User: The target is a bacterial RNA 2',3'-cyclic phosphodiesterase: MGLRCFISLELSEELKRNIYVCVEKLKATRADVKWVRTENLHLTLKFLGDTTEELLKSVHERLISLSRAHNRFSLQVSGAGAFPNIKYPRVIWLGVRDSEEIIKLQHDIDESMAGLGFKRDEKQFAPHLTVGRMKSLKNMGLLIKELATLKEADFGKIEVINITLMKSELKPGGAEHFKLSEIPIGKER

The starting design is a 67-residue minibinder: MRLTDKQVKKIARKFLKKEYGFSSKKKIKIAFYDESINAYSVFLEDDNDVLYVYENGKVILDDEEPF

Structure prediction before any mutation:
Amino acid sequence: MGLRCFISLELSEELKRNIYVCVEKLKATRADVKWVRTENLHLTLKFLGDTTEELLKSVHERLISLSRAHNRFSLQVSGAGAFPNIKYPRVIWLGVRDSEEIIKLQHDIDESMAGLGFKRDEKQFAPHLTVGRMKSLKNMGLLIKELATLKEADFGKIEVINITLMKSELKPGGAEHFKLSEIPIGKER
Amino acid sequence: MRLTDKQVKKIARKFLKKEYGFSSKKKIKIAFYDESINAYSVFLEDDNDVLYVYENGKVILDDEEPF
């Protein structure tokens, strides 16, 4: 039995605090939403799924190799919205501005993981920070109104300096995330 | 082809047993059928996790976003 794994970017404590303040405003609508715990906030680059411990060694080695070909960069976190769209919200997210750097990094990760036998992503990569998921339509109208006020909100930046390889475990109280490794981006001393 | 509530709950319980190693003691509630992804969103009573159950029997956790 393997580990349930994904590759992600971690958020700074300052960014998490800014997001927490925003989420508290969204909670005040009393919409029926499963809100993401602050400690679980992240930007997913690639979901791997069930991964053997042996294969994880190969994943780690591939991530080290590919990260050396990338430079460090920043990503702007601004705005809020929903999937599939704001009038039909199912997933509530904060926006992450596309950049050539994040698109190239994610593409290289997806390609490298495909070389190990992981399924290629079928959907175009759209960087975002998931903050909640709808459980019912209760107070959805109030939630939509509040999301609209956040269209121009600025939450700060993700400083892309590491890639993290994460494990997710289902616990009675919900999923818990554990860092398996942290891979620096770019040349390191 | 849509699934009955009973079929959706059975599929969700099978997935949870595999992932948790035990049968869930909590009730399973169906929140939505979402036509944009052709899946049921499902959650455990007293638990914050959301599952997506597809008509073909595939199940994903909410950390593997279906959108």
């Amino acid at each position: 039995m393997g580990l349930r794994c994904f590759i992600s970017l971690e958020l700074s404590e300052e960014l998490k605090r800014n997001i927490y303040v925003c989420v508290e405003k969204l909670k005040a609508t009393r919409a029926d939403v499963k809100w993401v715990r602050t400690e679980n906030l992240h930007l997913t680059l690639k979901f791997l799924g069930d991964t053997t411990e042996e294969l994880l060694k190969s994943v780690h080695e591939r991530l080290i190799s590919l990260s050396r070909a990338h430079n460090r960069f920043s990503l702007q976190v601004s705005g809020a919205g929903a999937f599939p769209n704001i009038k039909y919200p199912r997933v509530i997210w904060l926006g992450v501005r596309d950049s050539e750097e994040i698109i190239k990094l994610q593409h290289d990760i997806d390609e490298s993981m495909a070389g190990l036998g992981f399924k290629r992503d079928e959907k175009q990569f759209a960087p975002h920070l998931t903050v909640g998921r709808m459980k019912s339509l209760k107070n959805m109208g109030l939630l939509i109104k509040e999301l609209a006020t956040l269209k121009e909100a600025d939450f700060g930046k993700i400083e892309v300096i590491n890639i993290t390889l994460m494990k997710s475990e289902l616990k009675p109280g919900g999923a818990e995330h554990f860092k398996l490794s942290e891979i620096p981006i770019g040349k390191e001393r | 082809m849509r699934l009955t509530d009973k079929q959706v709950k059975k599929i969700a319980r099978k997935f949870l047993k595999k992932e948790y190693g035990f049968s869930s003691k909590k009730k399973i509630k169906i929140a939505f059928y979402d036509e944009s992804i052709n899946a049921y969103s499902v959650f455990l009573e007293d638990d914050n996790d959301v599952l997506y159950v597809y008509e073909n029997g595939k199940v994903i956790l909410d950390d593997e976003e279906p959108f």

Where does it sit on the target?

Expert: It lies across several strands and their neighbouring loops. The site is rich in positive charge, from target Arg4, Lys34, Arg90, Arg133 and Lys135, with hydrophobic patches at Phe47, Leu170 and around Phe83 and Val91. The binder meets it mainly with its own strands and an acidic tail running from Asp62 to Phe67. All structures and binding effects here come from predicting and scoring complexes, and none is measured.

User: What does E64L do in the binder's tail?

Expert: This mutant is far less likely to bind, by the model. Binder Glu64 rests against target Phe47, which might seem a good partner for leucine, yet the mutant has no reliable placement. The negative charge may matter at so basic a site.

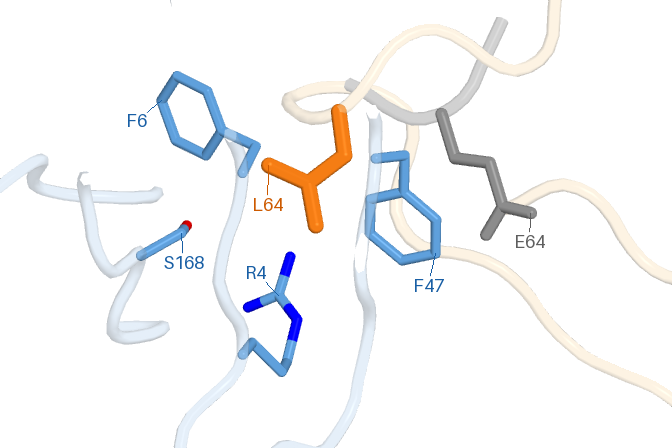
E64L is shown with the old side chain in gray, the new one in orange, and target Arg4, Phe6, Phe47 and Ser168 in blue. Throughout, dashed lines are the polar contacts of just the one model drawn; the discussion ignores those that don't recur across predictions.

User: And D62T, at the start of the tail?

Expert: It is predicted to bind much more weakly. Binder Asp62 forms salt bridges with target Lys34 and Arg133, plus a backbone hydrogen bond to Arg133. Neutral threonine cannot make those bridges, which may be why no convincing complex emerges.

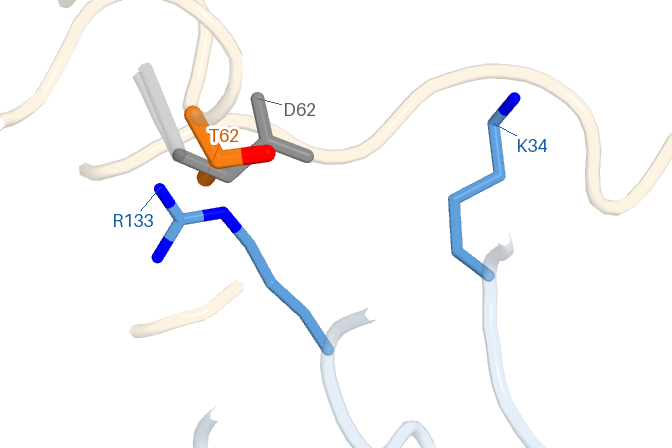
D62T is shown beside target Lys34 and Arg133.

User: What about E64R?

Expert: It scores far below the parent sequence. The packing of binder Glu64 on target Phe47 gives way to an uncertain pose. Arginine may be repelled by the basic surface, but since leucine also fares badly, losing the acid is the simpler explanation for both.

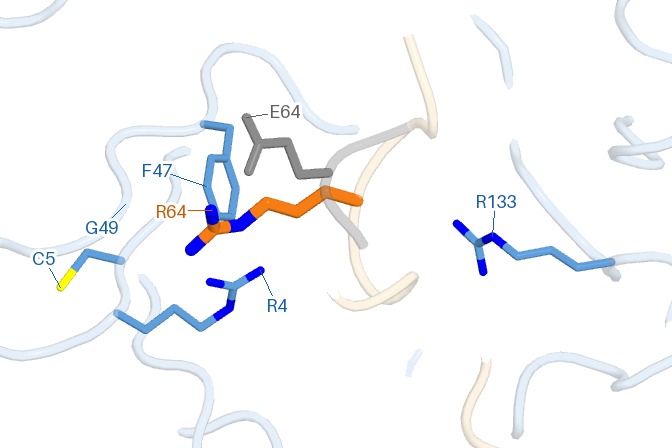
E64R is laid onto the earlier design's pose, near target Arg4, Phe47 and Arg133.

User: How does P66Q fare, further along the tail?

Expert: The modelled interaction gets much weaker. Binder Pro66 only grazes target Lys123, so its contacts do not explain why the mutant cannot be placed with confidence. Proline restricts the backbone and may help hold the tail in shape.

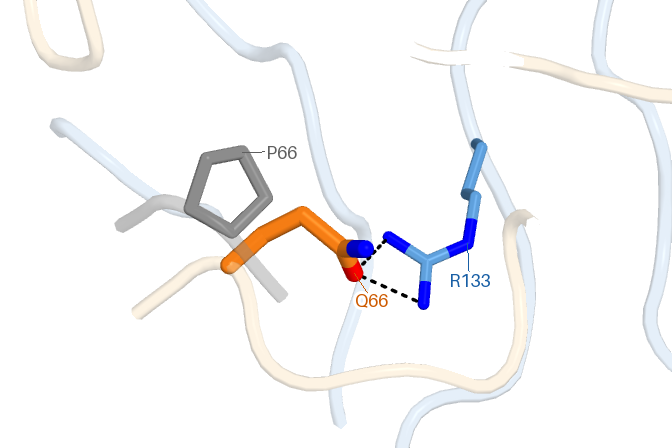
P66Q is shown with target Arg133.

User: What happens next door with E65Q?

Expert: Predicted binding is about the same, and the parent sequence stays. Binder Glu65 hydrogen-bonds to target His128 and Thr130 and pairs with Arg133, whereas Gln65 merely brushes Arg133. New contacts may compensate: binder Tyr52 hydrogen-bonds to target Arg133, binder Asp63 does so to target His177, and binder Glu64 leans on target Arg4.

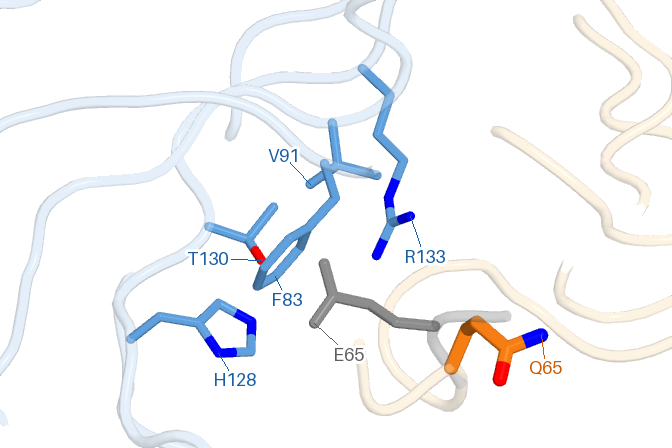
E65Q is shown among target Phe83, Val91, His128, Thr130 and Arg133.

User: What does D62E do?

Expert: This mutant is predicted to bind more tightly and becomes the parent sequence. Binder Glu62 keeps the salt bridges to target Lys34 and Arg133, along with the backbone hydrogen bond and packing at Arg133. Since the partners are unchanged, they do not explain the gain. Perhaps the extra methylene lets the charge, which threonine lacks, reach them more comfortably.

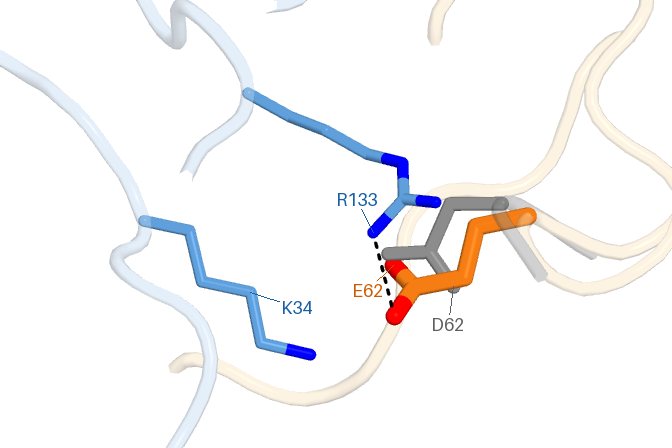
D62E is shown with target Lys34 and Arg133.

User: And Y20F, in the binder's first helix?

Expert: It scores level with the parent sequence and is not kept. In the current complex, binder Tyr20 lies against target Leu170 and hydrogen-bonds to Arg4. Phenylalanine retains only the packing, suggesting that the hydroxyl adds little.

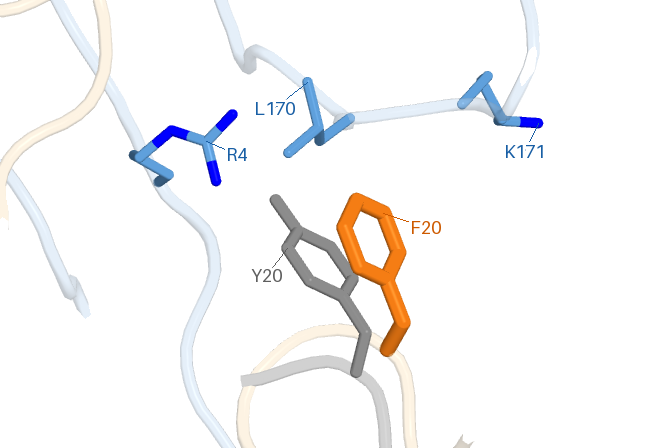
Y20F is shown near target Arg4, Leu170 and Lys171.

User: What about F32Y, in the first strand?

Expert: The mutant is predicted to bind worse. Binder Phe32 nestles among target Arg90, Met134, Lys135, Ser136 and Leu137, while tyrosine reaches only the first two. Binder Asp47 also loses its salt bridge to target Lys135, though it and binder Asn48 pick up other contacts. The added hydroxyl seems to fit this snug spot poorly.

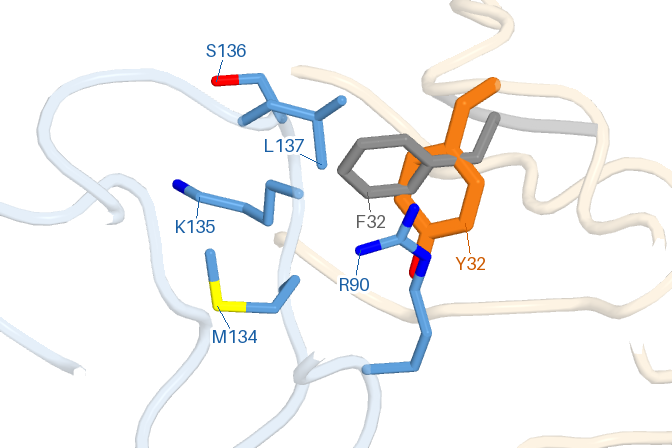
F32Y is shown with target Arg90, Met134, Lys135, Ser136 and Leu137.

User: How does the loop substitution D47S do?

Expert: The modelled interaction is essentially unchanged, so Asp47 stays. Serine gives up the salt bridge to target Lys135 and only skims Pro172, Gly173 and Gly174. Meanwhile binder Phe22 meets target Leu170, and binder Asn48 meets target Lys34. The bridge may be dispensable, or offset by this packing.

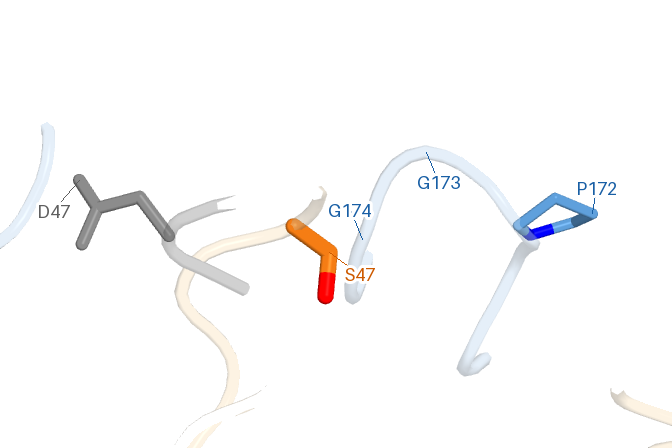
D47S is shown near target Pro172, Gly173 and Gly174, with the old binder laid onto the new pose.

User: And S36F, in the loop after the first strand?

Expert: It is about as likely to bind as the parent sequence, by the model, and is not carried forward. Serine and phenylalanine both touch target Pro84, so the large ring finds no additional partner. Binder Phe43 also loses contact with target Met134.

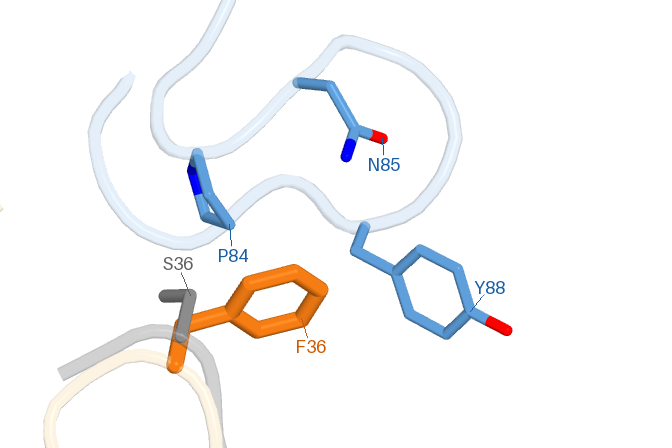
S36F is shown beside target Pro84, Asn85 and Tyr88.

User: What if the tail takes E65N and F67N together?

Expert: The double mutant is predicted to bind far worse, with no dependable pose. In the parent sequence, binder Glu65 touches target Phe83 and hydrogen-bonds to His128 and Thr130. Binder Phe67 covers target Phe83, Pro84, Arg90 and Val91, and its backbone bonds to Lys123. A small polar asparagine plausibly suits that largely hydrophobic patch badly, but neither substitution is isolated here.

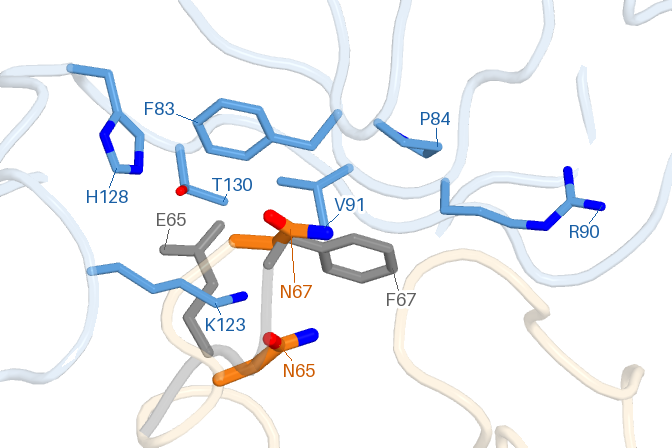
E65N and F67N are laid onto the earlier design's pose, with target residues including Phe83, Val91, His128 and Thr130.

User: What about K26V with P66I, both in loops?

Expert: Together they score far below the parent sequence. Binder Lys26 hardly reaches target Pro172, and Val26 has no consistent partner. Binder Ile66 keeps the backbone hydrogen bond that Pro66 now makes to target Lys123. Nearby, binder Glu65 loses its bond to target Thr130 and touches Thr44, while binder Phe67 leaves target Pro84. Binder Phe22 gains contact with target Leu170. A tail reshaped by losing proline would fit P66Q too, although K26V may contribute.

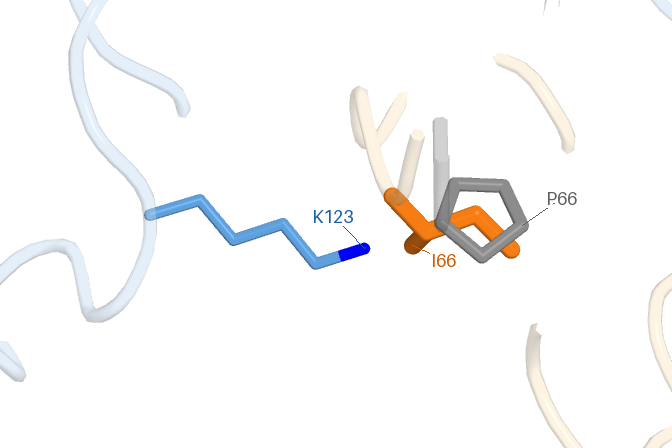
P66I is shown with target Lys123.

User: What does Y52E do in the third strand?

Expert: Binding becomes much less likely, by the model. Binder Tyr52 has only glancing contact with target Val91 and Arg133, too little to explain why the mutant lacks a trustworthy pose. The ring may support the binder's own structure, and glutamate is generally less at home in a strand.

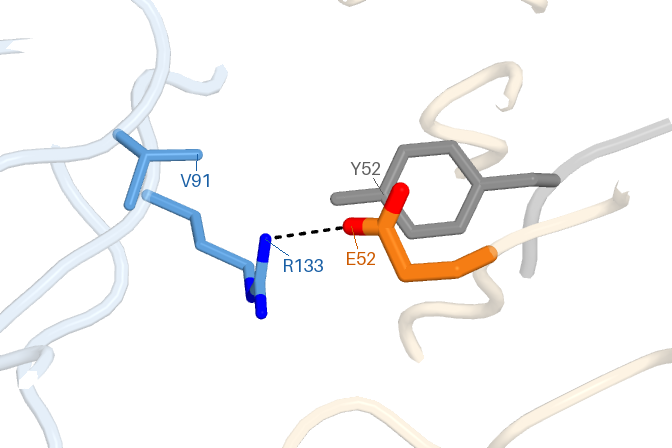
Y52E is shown near target Val91 and Arg133.

User: And D34I, in the first strand?

Expert: The modelled interaction gets stronger, and D34I joins D62E in the parent sequence. Binder Asp34 has a salt bridge to target Arg90, which isoleucine replaces with packing on the same residue. Binder Phe43 gains contact with target Arg133, while binder Phe67 loses target Arg90. Isoleucine favors strands and can lie along arginine's hydrocarbon stem, which may outweigh the lost charge pair.

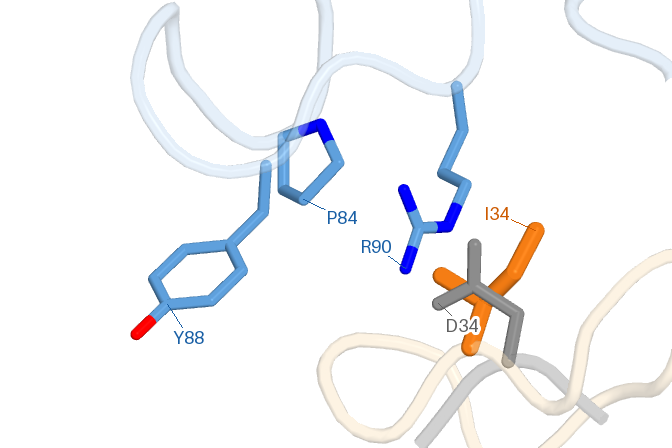
D34I is shown with target Pro84, Tyr88 and Arg90.

User: How do F43L and L61H fare together, in the second and fourth strands?

Expert: This mutant is predicted to bind better, and both substitutions are kept. Binder Phe43 contacts target Lys34, Arg133, Met134 and Lys135, whereas Leu43 touches only Lys135. At binder position 61, packing moves from target Arg4 to Leu170. Binder Asp49 gains a salt bridge to target Lys34, and binder Asp63 gains packing on target Phe47 and a hydrogen bond to His177. The pair may let these acids settle closer, but neither substitution can be credited alone.

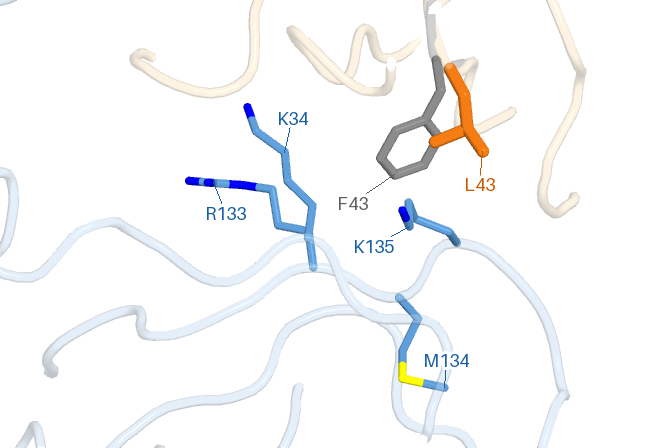
F43L is shown among target Lys34, Arg133, Met134 and Lys135.

User: What about Y52R?

Expert: It is predicted to bind far more weakly. Binder Tyr52 again only brushes target Val91 and Arg133, and the arginine mutant has no well-defined placement. With both charges faring badly, the likelier cause is the loss of tyrosine itself, perhaps as an internal support.

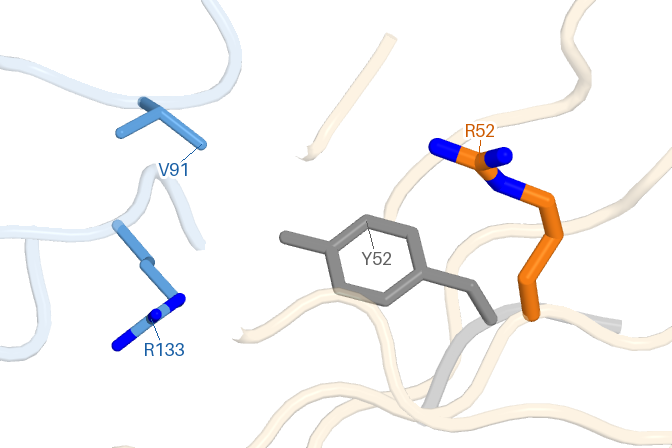
Y52R is shown beside target Val91 and Arg133.

User: And F67Y, at the tip of the tail?

Expert: It scores about the same as the parent sequence, so Phe67 stays. Both rings sit on target Phe83, Pro84 and Val91. This patch apparently has room for a hydroxyl without benefiting from it.

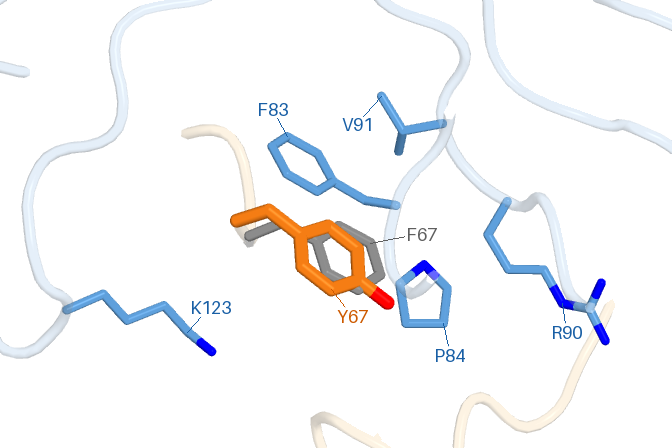
F67Y is shown with target Phe83, Pro84, Arg90, Val91 and Lys123.

User: Which design is best overall?

Expert: The one carrying D34I, F43L, L61H and D62E, which is predicted to bind far better than the starting design and has a confidently modelled interface. Its sequence is: MRLTDKQVKKIARKFLKKEYGFSSKKKIKIAFYIESINAYSVLLEDDNDVLYVYENGKVIHEDEEPF

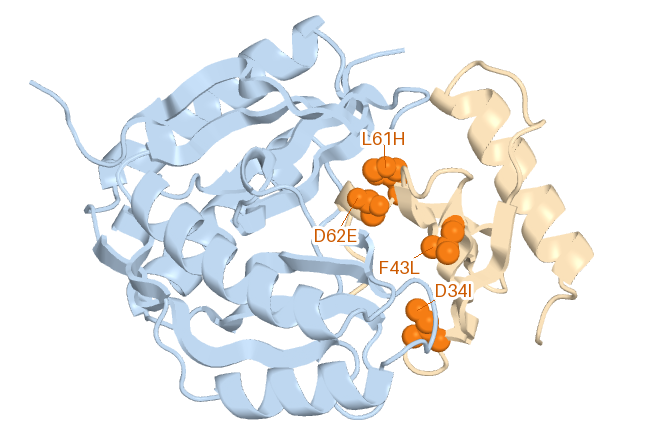
The whole final complex is shown with the target in pale blue, the binder in pale orange, and the side chains of D34I, F43L, L61H and D62E as orange spheres.

User: What does this target want from a binder?

Expert: The predictions favor well-placed acids facing the basic site. Binder position 62 bridges target Lys34 and Arg133, with glutamate preferred to aspartate. Binder Asp49 and Asp63 pair with target Lys34 and Arg4 respectively, though no mutant tests them. The tail also does best keeping Glu64 and Pro66, while position 65 accepts glutamine.

Around these charges, the predictions favor hydrophobic packing: phenylalanine at binder position 32 against target Arg90 and Met134 through Leu137, isoleucine at 34 against target Arg90, and phenylalanine or tyrosine at 67 over target Phe83, Pro84 and Val91. Binder Leu43 and His61 are favored as a pair. The hydroxyl of binder Tyr20, the charge of Asp47 and extra bulk at 36 make little modelled difference.

In the binder, the predictions argue against removing the acid at 62 or 64, replacing Pro66, adding a hydroxyl at 32, or putting asparagine at both 65 and 67. They also disfavor either charge in place of Tyr52, even though that residue scarcely meets the target.